# Mutations in an antibody Fv against a glutaredoxin domain-containing protein

Target, a glutaredoxin domain-containing protein: MLKLPIIKIYGANRCHKTQYYIHYFKSRNINFQFYDVEENEFYADELRNLYENRKLNFPTIVIGTKRLRNPKETEIGKELQKLTEK

Starting Fv: VH: EVKLEESGGGLVQPGGSMKLSCVASGIPFSKQSVSWVRQSPEKGLEWVAEINFKLYDYATHYAASVKGRFTISRDDSKSSVYLQMNNLRPEDTGIYYCTTVSKTGEYVEYWGQGTSLTVSS VL: DIVLTQSPASLAVSLGQRATISCRASESIDEDEMLFVNWFQQRPGQPPKLLIYANILLASGVPARFSGSGSGTDFSLNIHPMEEDDTAMYFCQQSDNLPYTFGGGTKLEIK

This is the structural model for those sequences.
Amino acid sequence: MLKLPIIKIYGANRCHKTQYYIHYFKSRNINFQFYDVEENEFYADELRNLYENRKLNFPTIVIGTKRLRNPKETEIGKELQKLTEK
Amino acid sequence: EVKLEESGGGLVQPGGSMKLSCVASGIPFSKQSVSWVRQSPEKGLEWVAEINFKLYDYATHYAASVKGRFTISRDDSKSSVYLQMNNLRPEDTGIYYCTTVSKTGEYVEYWGQGTSLTVSS
Amino acid sequence: DIVLTQSPASLAVSLGQRATISCRASESIDEDEMLFVNWFQQRPGQPPKLLIYANILLASGVPARFSGSGSGTDFSLNIHPMEEDDTAMYFCQQSDNLPYTFGGGTKLEIK
Repeated sequence: MLKLPIIKIYGANRCHKTQYYIHYFKSRNINFQFYDVEENEFYADELRNLYENRKLNFPTIVIGTKRLRNPKETEIGKELQKLTEK
Repeated sequence: EVKLEESGGGLVQPGGSMKLSCVASGIPFSKQSVSWVRQSPEKGLEWVAEINFKLYDYATHYAASVKGRFTISRDDSKSSVYLQMNNLRPEDTGIYYCTTVSKTGEYVEYWGQGTSLTVSS
Repeated sequence: DIVLTQSPASLAVSLGQRATISCRASESIDEDEMLFVNWFQQRPGQPPKLLIYANILLASGVPARFSGSGSGTDFSLNIHPMEEDDTAMYFCQQSDNLPYTFGGGTKLEIK
């Protein structure tokens, strides 16, 4: 049985795009972890370390090895389809 | 219970100055981004300014119509945000609200009751 | 600046029927970016109250008879069924790009 990798969302509770993608995954029964960078500096540092410029750009969504900065819904769908086609 | 309370409004002549205050209670203020929004019959609702918290180096942003004349500031020890308004114009007339978003739990946007500013000769 | 144009400016709806308020944005941000619209209700003498955020999500405590839809530059607020307490001004807002901007408002009342 193919196991999907953990999906990670780095963002903030007050961010509307973050909330939209939390809803996106919940409504599709897709497991994910939400990391609120405004509540925990450790998560803010993790997000900074994903990019050489170290800026807090969110939402950032990690799917497997792919890091998607402020993605469109179609980009998310494409990456999810790649995982299920294996 | 979360409460935002604005004060400091009143009547002022064009070219004058006024300082508004917003006191917050029931929230962890030091991690809150706070905005000022004003409302008038002529222009409706207008975002005015925002101030972020320590994570963002307390960055501030202003509407073009007030930039250079208004200064937003905060005092976390008093759970307060301030709006210093200089060189006031009749078009600055309106009700001024402070706003913020819940830190955790369900999504809630908090608004004060507003404080009235009238700029008139 | 992103200009939001609401229509109609005034709307009268019979009790129990559907009210639809439209909000059109002057531009989409970028082909790869999504514009999110929020909806506020304001009763006389009160501050605005958030109803819908991120186009479609209900704010805490808001009944399910309120719903949001739309994408690109065209967005709508729906109220069904219309109830007596829904008489108010309604505003759309975008808070994705500085400066944050609001629509001009729609007055909704019982016919």

The site includes a helical stretch of the target (H16, K17, Q19, Y20 and H23), the preceding loop (N13 and R14), an acidic loop (E38 and E39) and the loop around K72. In the starting design, VL lies mainly against the helix, CDR-H3 spans target N13 to Q19, and CDR-H1 and CDR-H2 face the acidic loop. Binder residues are labelled VH or VL, and numbering is sequential along each chain. All structures and binding effects here are predictions; no design was made or tested. The starting design is the initial running best.

1. The candidate combines F to T at VH position 53 (CDR-H2) with N to D at VL position 38 (CDR-L1). The phenylalanine rests against target E38, and the asparagine hydrogen-bonds to target H16. Predicted binding is essentially unchanged, and neither mutation is kept. VL D38 retains the hydrogen bond, while VH T53 has no stable contact. Elsewhere, VH N52 loses its hydrogen bond to target R14, and VH K103 leaves its salt bridge with target E39 to sit near the like-charged R14. The mutations may each be tolerated, or they may offset one another.

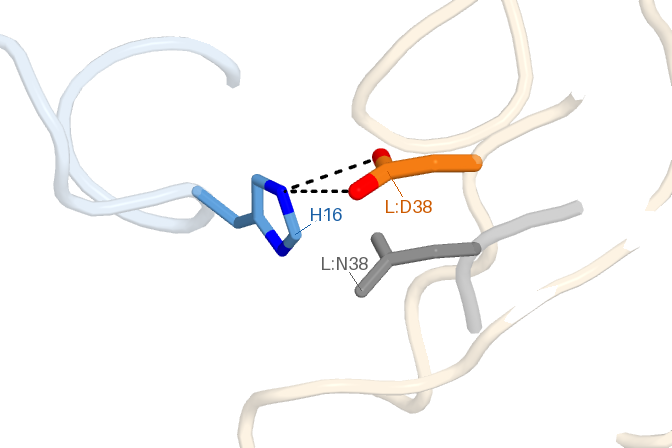
N to D at VL position 38 beside target H16, with the old side chain gray, the new one orange and the target residue blue. Each close-up shows one of several predicted models, with close polar atoms joined by dashes; the text counts only contacts that most of the models share.

2. The mutation is L to M at VL position 57 (CDR-L2), where leucine lies against target Q19 and H23. Predicted affinity decreases sharply, so leucine stays. The complex cannot be modelled reliably, which leaves the new contacts unknown. Since methionine is also hydrophobic, the branched shape of leucine may be what suits this helical surface.

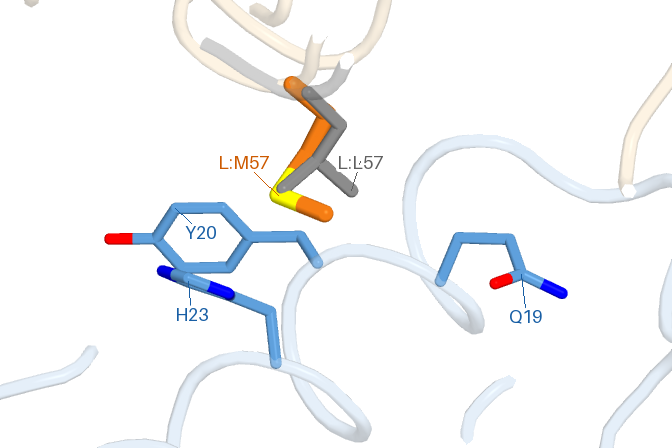
L to M at VL position 57, with target Q19, Y20 and H23.

3. L to R at VL position 57 replaces the same leucine beside target Q19 and H23. This candidate is a far poorer predicted binder and is set aside. No dependable binding geometry emerges. A long, charged side chain is plausibly a poor substitute for compact nonpolar packing.

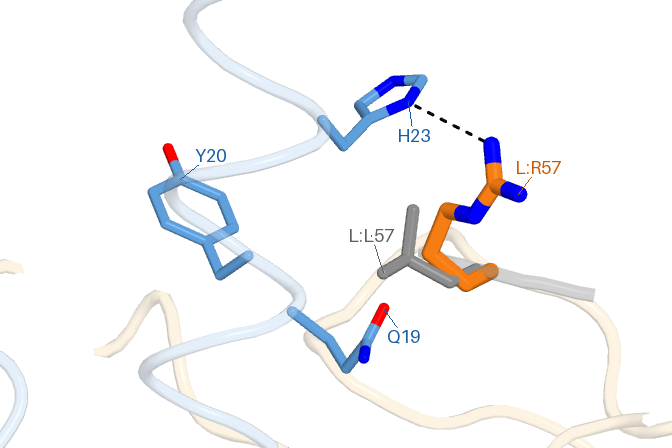
L to R at VL position 57, near target Q19, Y20 and H23.

4. The candidate carries A to Y at VL position 54 (CDR-L2), where the alanine methyl group touches target H16. Predicted binding is greatly reduced, and the running best stands. The placement of the Fv is uncertain, but a likely explanation is that an aromatic ring needs more room than the helix leaves here.

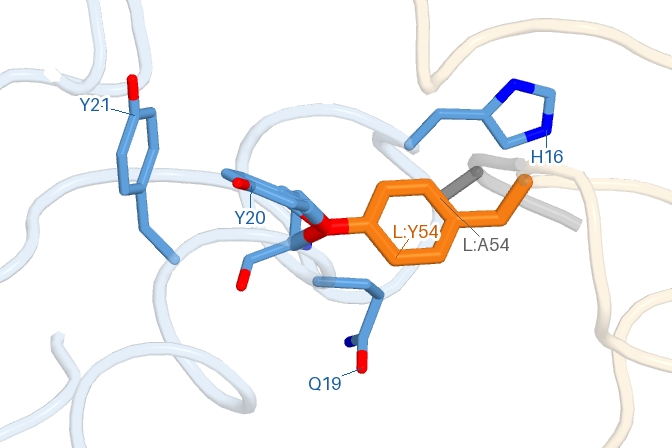
A to Y at VL position 54, with target H16, Q19, Y20 and Y21.

5. K to N at VH position 31 (CDR-H1) accompanies A to Y at VL position 54. The lysine hydrogen-bonds to the backbone of target E39, and the alanine contacts target H16. The pair is predicted to bind much worse and is dropped. Again there is no reliable model of the complex. Because the tyrosine alone produces a large loss, the effect of VH N31 cannot be read from this result.

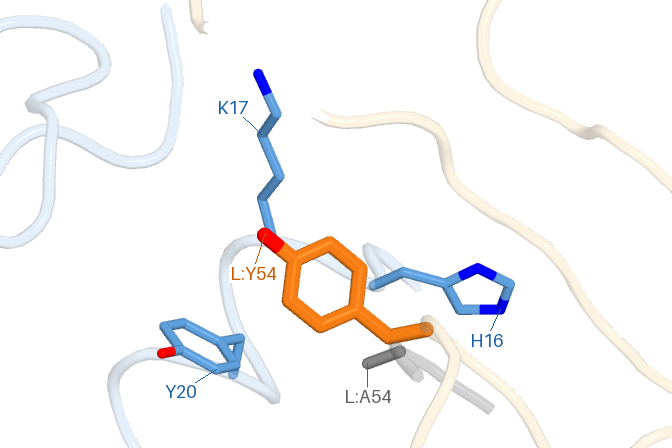
A to Y at VL position 54, with target H16, K17 and Y20.

6. The mutation is V to W at VH position 101 (CDR-H3), where valine packs against target R14. Predicted affinity decreases, and valine is retained. Tryptophan still contacts that arginine, and VH S33 gains a hydrogen bond to it, but VH Y107 loses its packing against target Q19. The bulky ring may disturb the fit of the rest of CDR-H3.

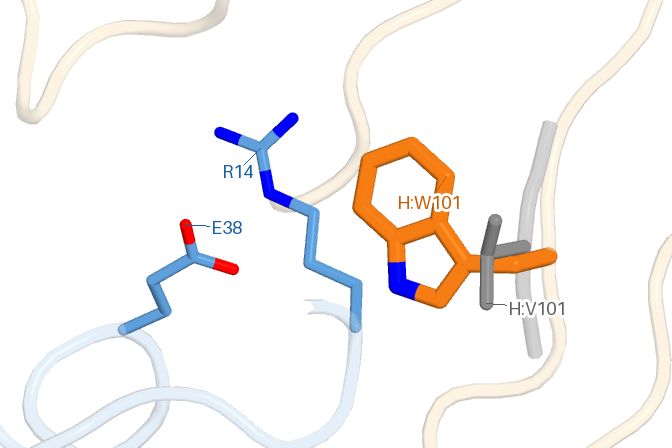
V to W at VH position 101, with target R14 and E38.

7. This candidate pairs L to S at VH position 55 (CDR-H2) with F to S at VL position 36 (CDR-L1). The leucine touches target E38 and L56, while the phenylalanine lies against target K17 and Y20. Predicted binding is strongly reduced, and neither serine is kept. The bound arrangement cannot be assigned with confidence. Loss of hydrophobic surface is a probable cause, although the share of each mutation is unknown.

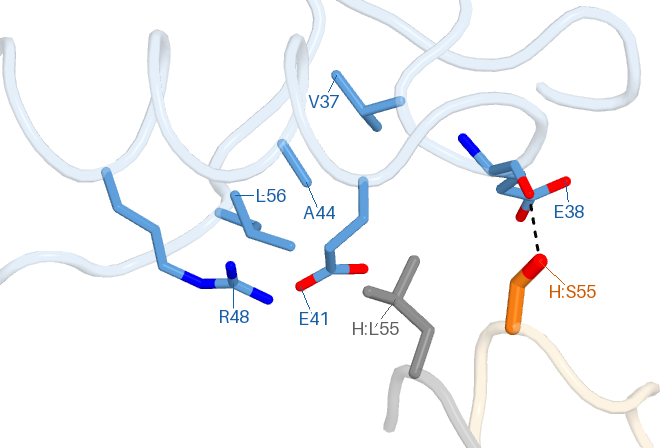
L to S at VH position 55, with target V37, E38, E41, A44, R48 and L56.

8. E to V at VL position 31 (CDR-L1) comes with L to A at VL position 57. The glutamate has no persistent target contact, whereas the leucine meets target Q19 and H23. The result is a poorer predicted binder, leaving the running best in place. Neither new side chain holds a contact, although VH S102 gains a hydrogen bond to target N13 and VL I56 now reaches target H23. The missing leucine packing is the likelier cause, in keeping with candidates 2 and 3, but the valine may contribute.

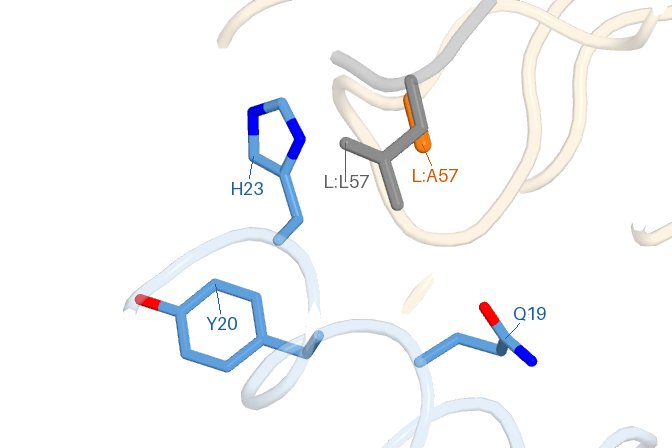
L to A at VL position 57, with target Q19, Y20 and H23.

9. The mutations are S to R at VH position 33 (CDR-H1) and L to W at VH position 55. The serine only grazes target R14, and the leucine contacts target E38 and L56. Predicted affinity decreases steeply, and both are discarded. With no trustworthy structure, the cause remains open: the new arginine could repel target R14, the tryptophan could crowd its neighbours, or both.

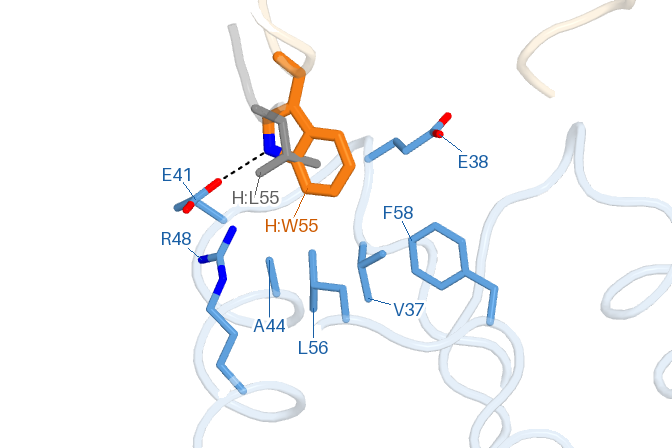
L to W at VH position 55, with surrounding target residues including E38, R48, L56 and F58.

10. M to K at VL position 34 (CDR-L1) replaces a side chain that rests on target Y20. The candidate is predicted to bind worse, so methionine remains. Lysine forms a hydrogen bond to target Y20 and a salt bridge with target E73. However, VH Y107 and VL N38 lose their hydrogen bonds to target H16, as does VH N52 to target R14. The new polar contacts apparently do not repay these losses and the removal of nonpolar packing.

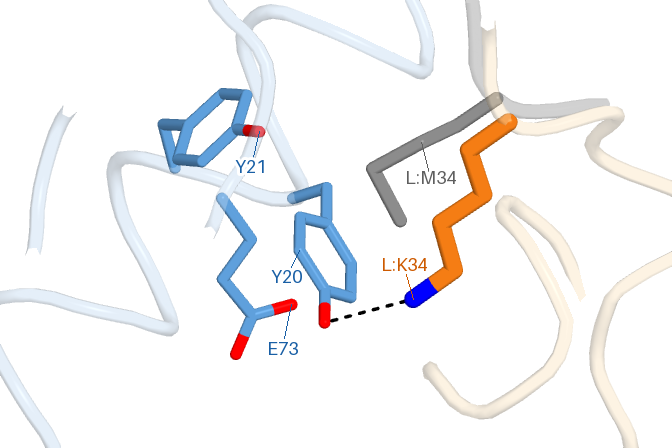
M to K at VL position 34, with target Y20, Y21 and E73.

11. The mutation is F to N at VH position 53, whose ring lies against target E38. Predicted binding is greatly reduced, and phenylalanine is kept. The model does not settle on a reliable complex. Loss of the ring is an incomplete explanation, since threonine is tolerated here in candidate 1. Asparagine may suit this loop particularly poorly, or VL D38 may compensate in that earlier pair.

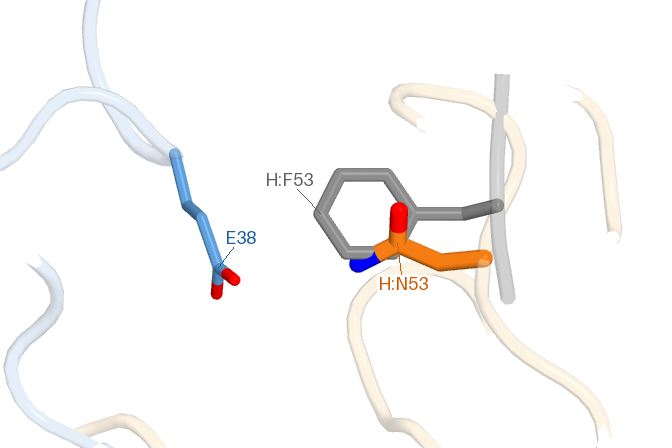
F to N at VH position 53, beside target E38.

12. The candidate combines S to G at VH position 33 with T to L at VH position 104 (CDR-H3). The old residues make marginal contact with target R14 and N13, respectively. Predicted affinity decreases, and the starting design remains the running best. Glycine still brushes target R14, while leucine has no lasting contact. These small contact changes do not explain the result.

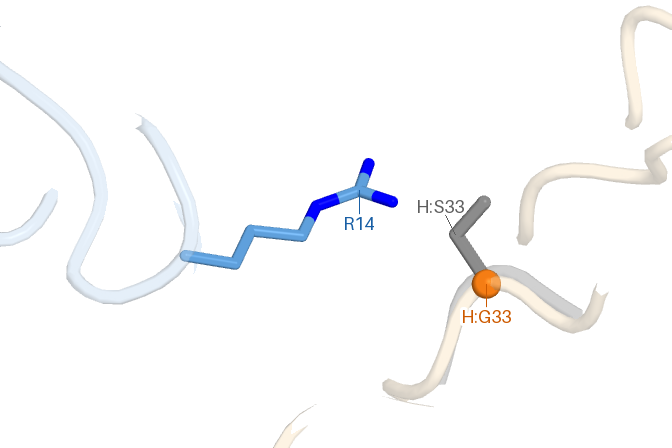
S to G at VH position 33, beside target R14.

13. L to M at VH position 55 replaces the leucine that touches target E38 and L56. Predicted binding is improved, and this candidate becomes the running best. Methionine keeps the contact with target E38 but not with target L56, so the contacts alone do not account for the gain. A flexible hydrophobic chain of similar size may fit beside the acidic loop with less strain.

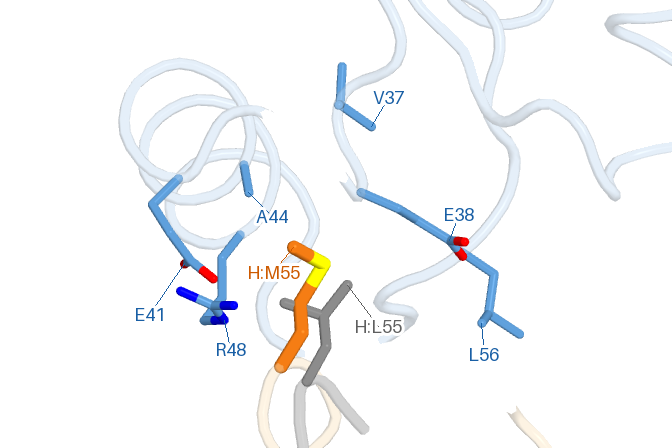
L to M at VH position 55, with target V37, E38, E41, A44, R48 and L56.

14. With VH M55 in place, the candidate adds F to K at VH position 53 and Y to F at VH position 56, both in CDR-H2. Both original rings pack against target E38, and the tyrosine also hydrogen-bonds to it. This is a much poorer predicted binder than the running best, and neither mutation is carried forward. Its contacts cannot be established. Phenylalanine lacks the hydrogen-bonding hydroxyl, and lysine gives up an aromatic surface despite its complementary charge, so either could be responsible.

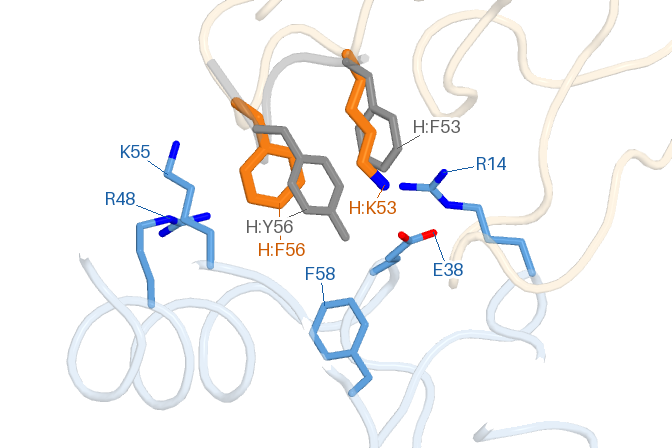
Y to F at VH position 56 and F to K at VH position 53, overlaid on the earlier design's pose with target R14, E38, R48, K55 and F58.

15. E to P at VL position 31 is paired with N to T at VL position 55 (CDR-L2). Neither original residue contacts the target consistently. Predicted affinity increases, and both mutations enter the running best. The backbone of VL P31 hydrogen-bonds to target K72, while VL T55 has no stable contact. VL E33 now packs against target N70, and VL M34 forms a backbone-to-backbone hydrogen bond with it. VH Y107 trades its hydrogen bond to target H16 for one to the backbone of target R14, and the hydrogen bonds from VH N52 to target R14 and from the VH S102 backbone to target N13 disappear. Proline may hold CDR-L1 in a shape that matches the target loop, but its effect is not separated from that of the threonine.

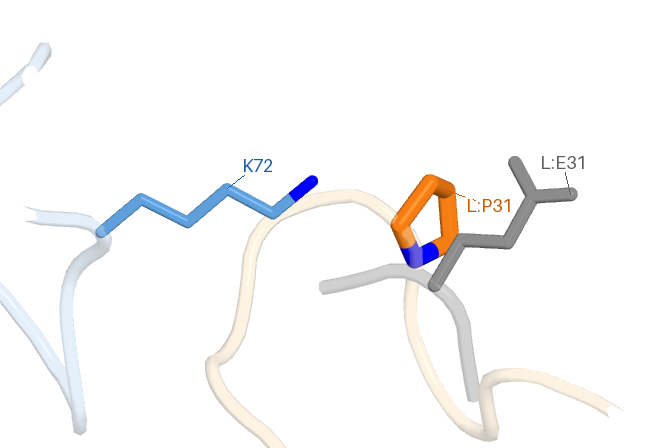
E to P at VL position 31 beside target K72, with the old binder overlaid on the new pose.

The overall best design is candidate 15, which carries L to M at VH position 55, E to P at VL position 31 and N to T at VL position 55. It is predicted to bind far better than the starting design, and its interface is modelled with confidence.

Final Fv: VH: EVKLEESGGGLVQPGGSMKLSCVASGIPFSKQSVSWVRQSPEKGLEWVAEINFKMYDYATHYAASVKGRFTISRDDSKSSVYLQMNNLRPEDTGIYYCTTVSKTGEYVEYWGQGTSLTVSS VL: DIVLTQSPASLAVSLGQRATISCRASESIDPDEMLFVNWFQQRPGQPPKLLIYATILLASGVPARFSGSGSGTDFSLNIHPMEEDDTAMYFCQQSDNLPYTFGGGTKLEIK

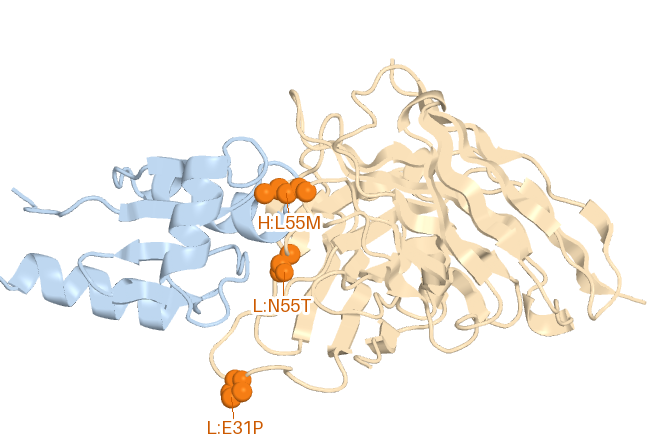
The whole final complex, with the target pale blue, the binder pale orange and the side chains that differ from the start as orange spheres.

Along the target helix, the predictions favor closely fitted nonpolar and aromatic side chains: a small alanine at VL 54 against target H16 and Y20, leucine at VL 57 against target Q19 and H23, and methionine over lysine at VL 34 beside target Y20. VL F36, VL Y53, VL I56 and VH Y107 complete this surface, and VL D96 hydrogen-bonds to target H16. At the target loop from N70 to K72, the favored design makes backbone hydrogen bonds through CDR-L1, which appear with VL P31 and T55 together.

Around target E38, the predictions favor methionine at VH 55 alongside the rings of VH F53 and Y56, with the tyrosine also supplying a hydrogen bond. VH K31 forms a salt bridge with target E39, and valine is preferred to tryptophan at VH 101 against target R14. The predictions argue against bulky rings at VL 54 or VH 101, against replacing VL L57, against asparagine at VH 53, and against exchanging hydrophobic contacts for charged side chains, even where a salt bridge can form.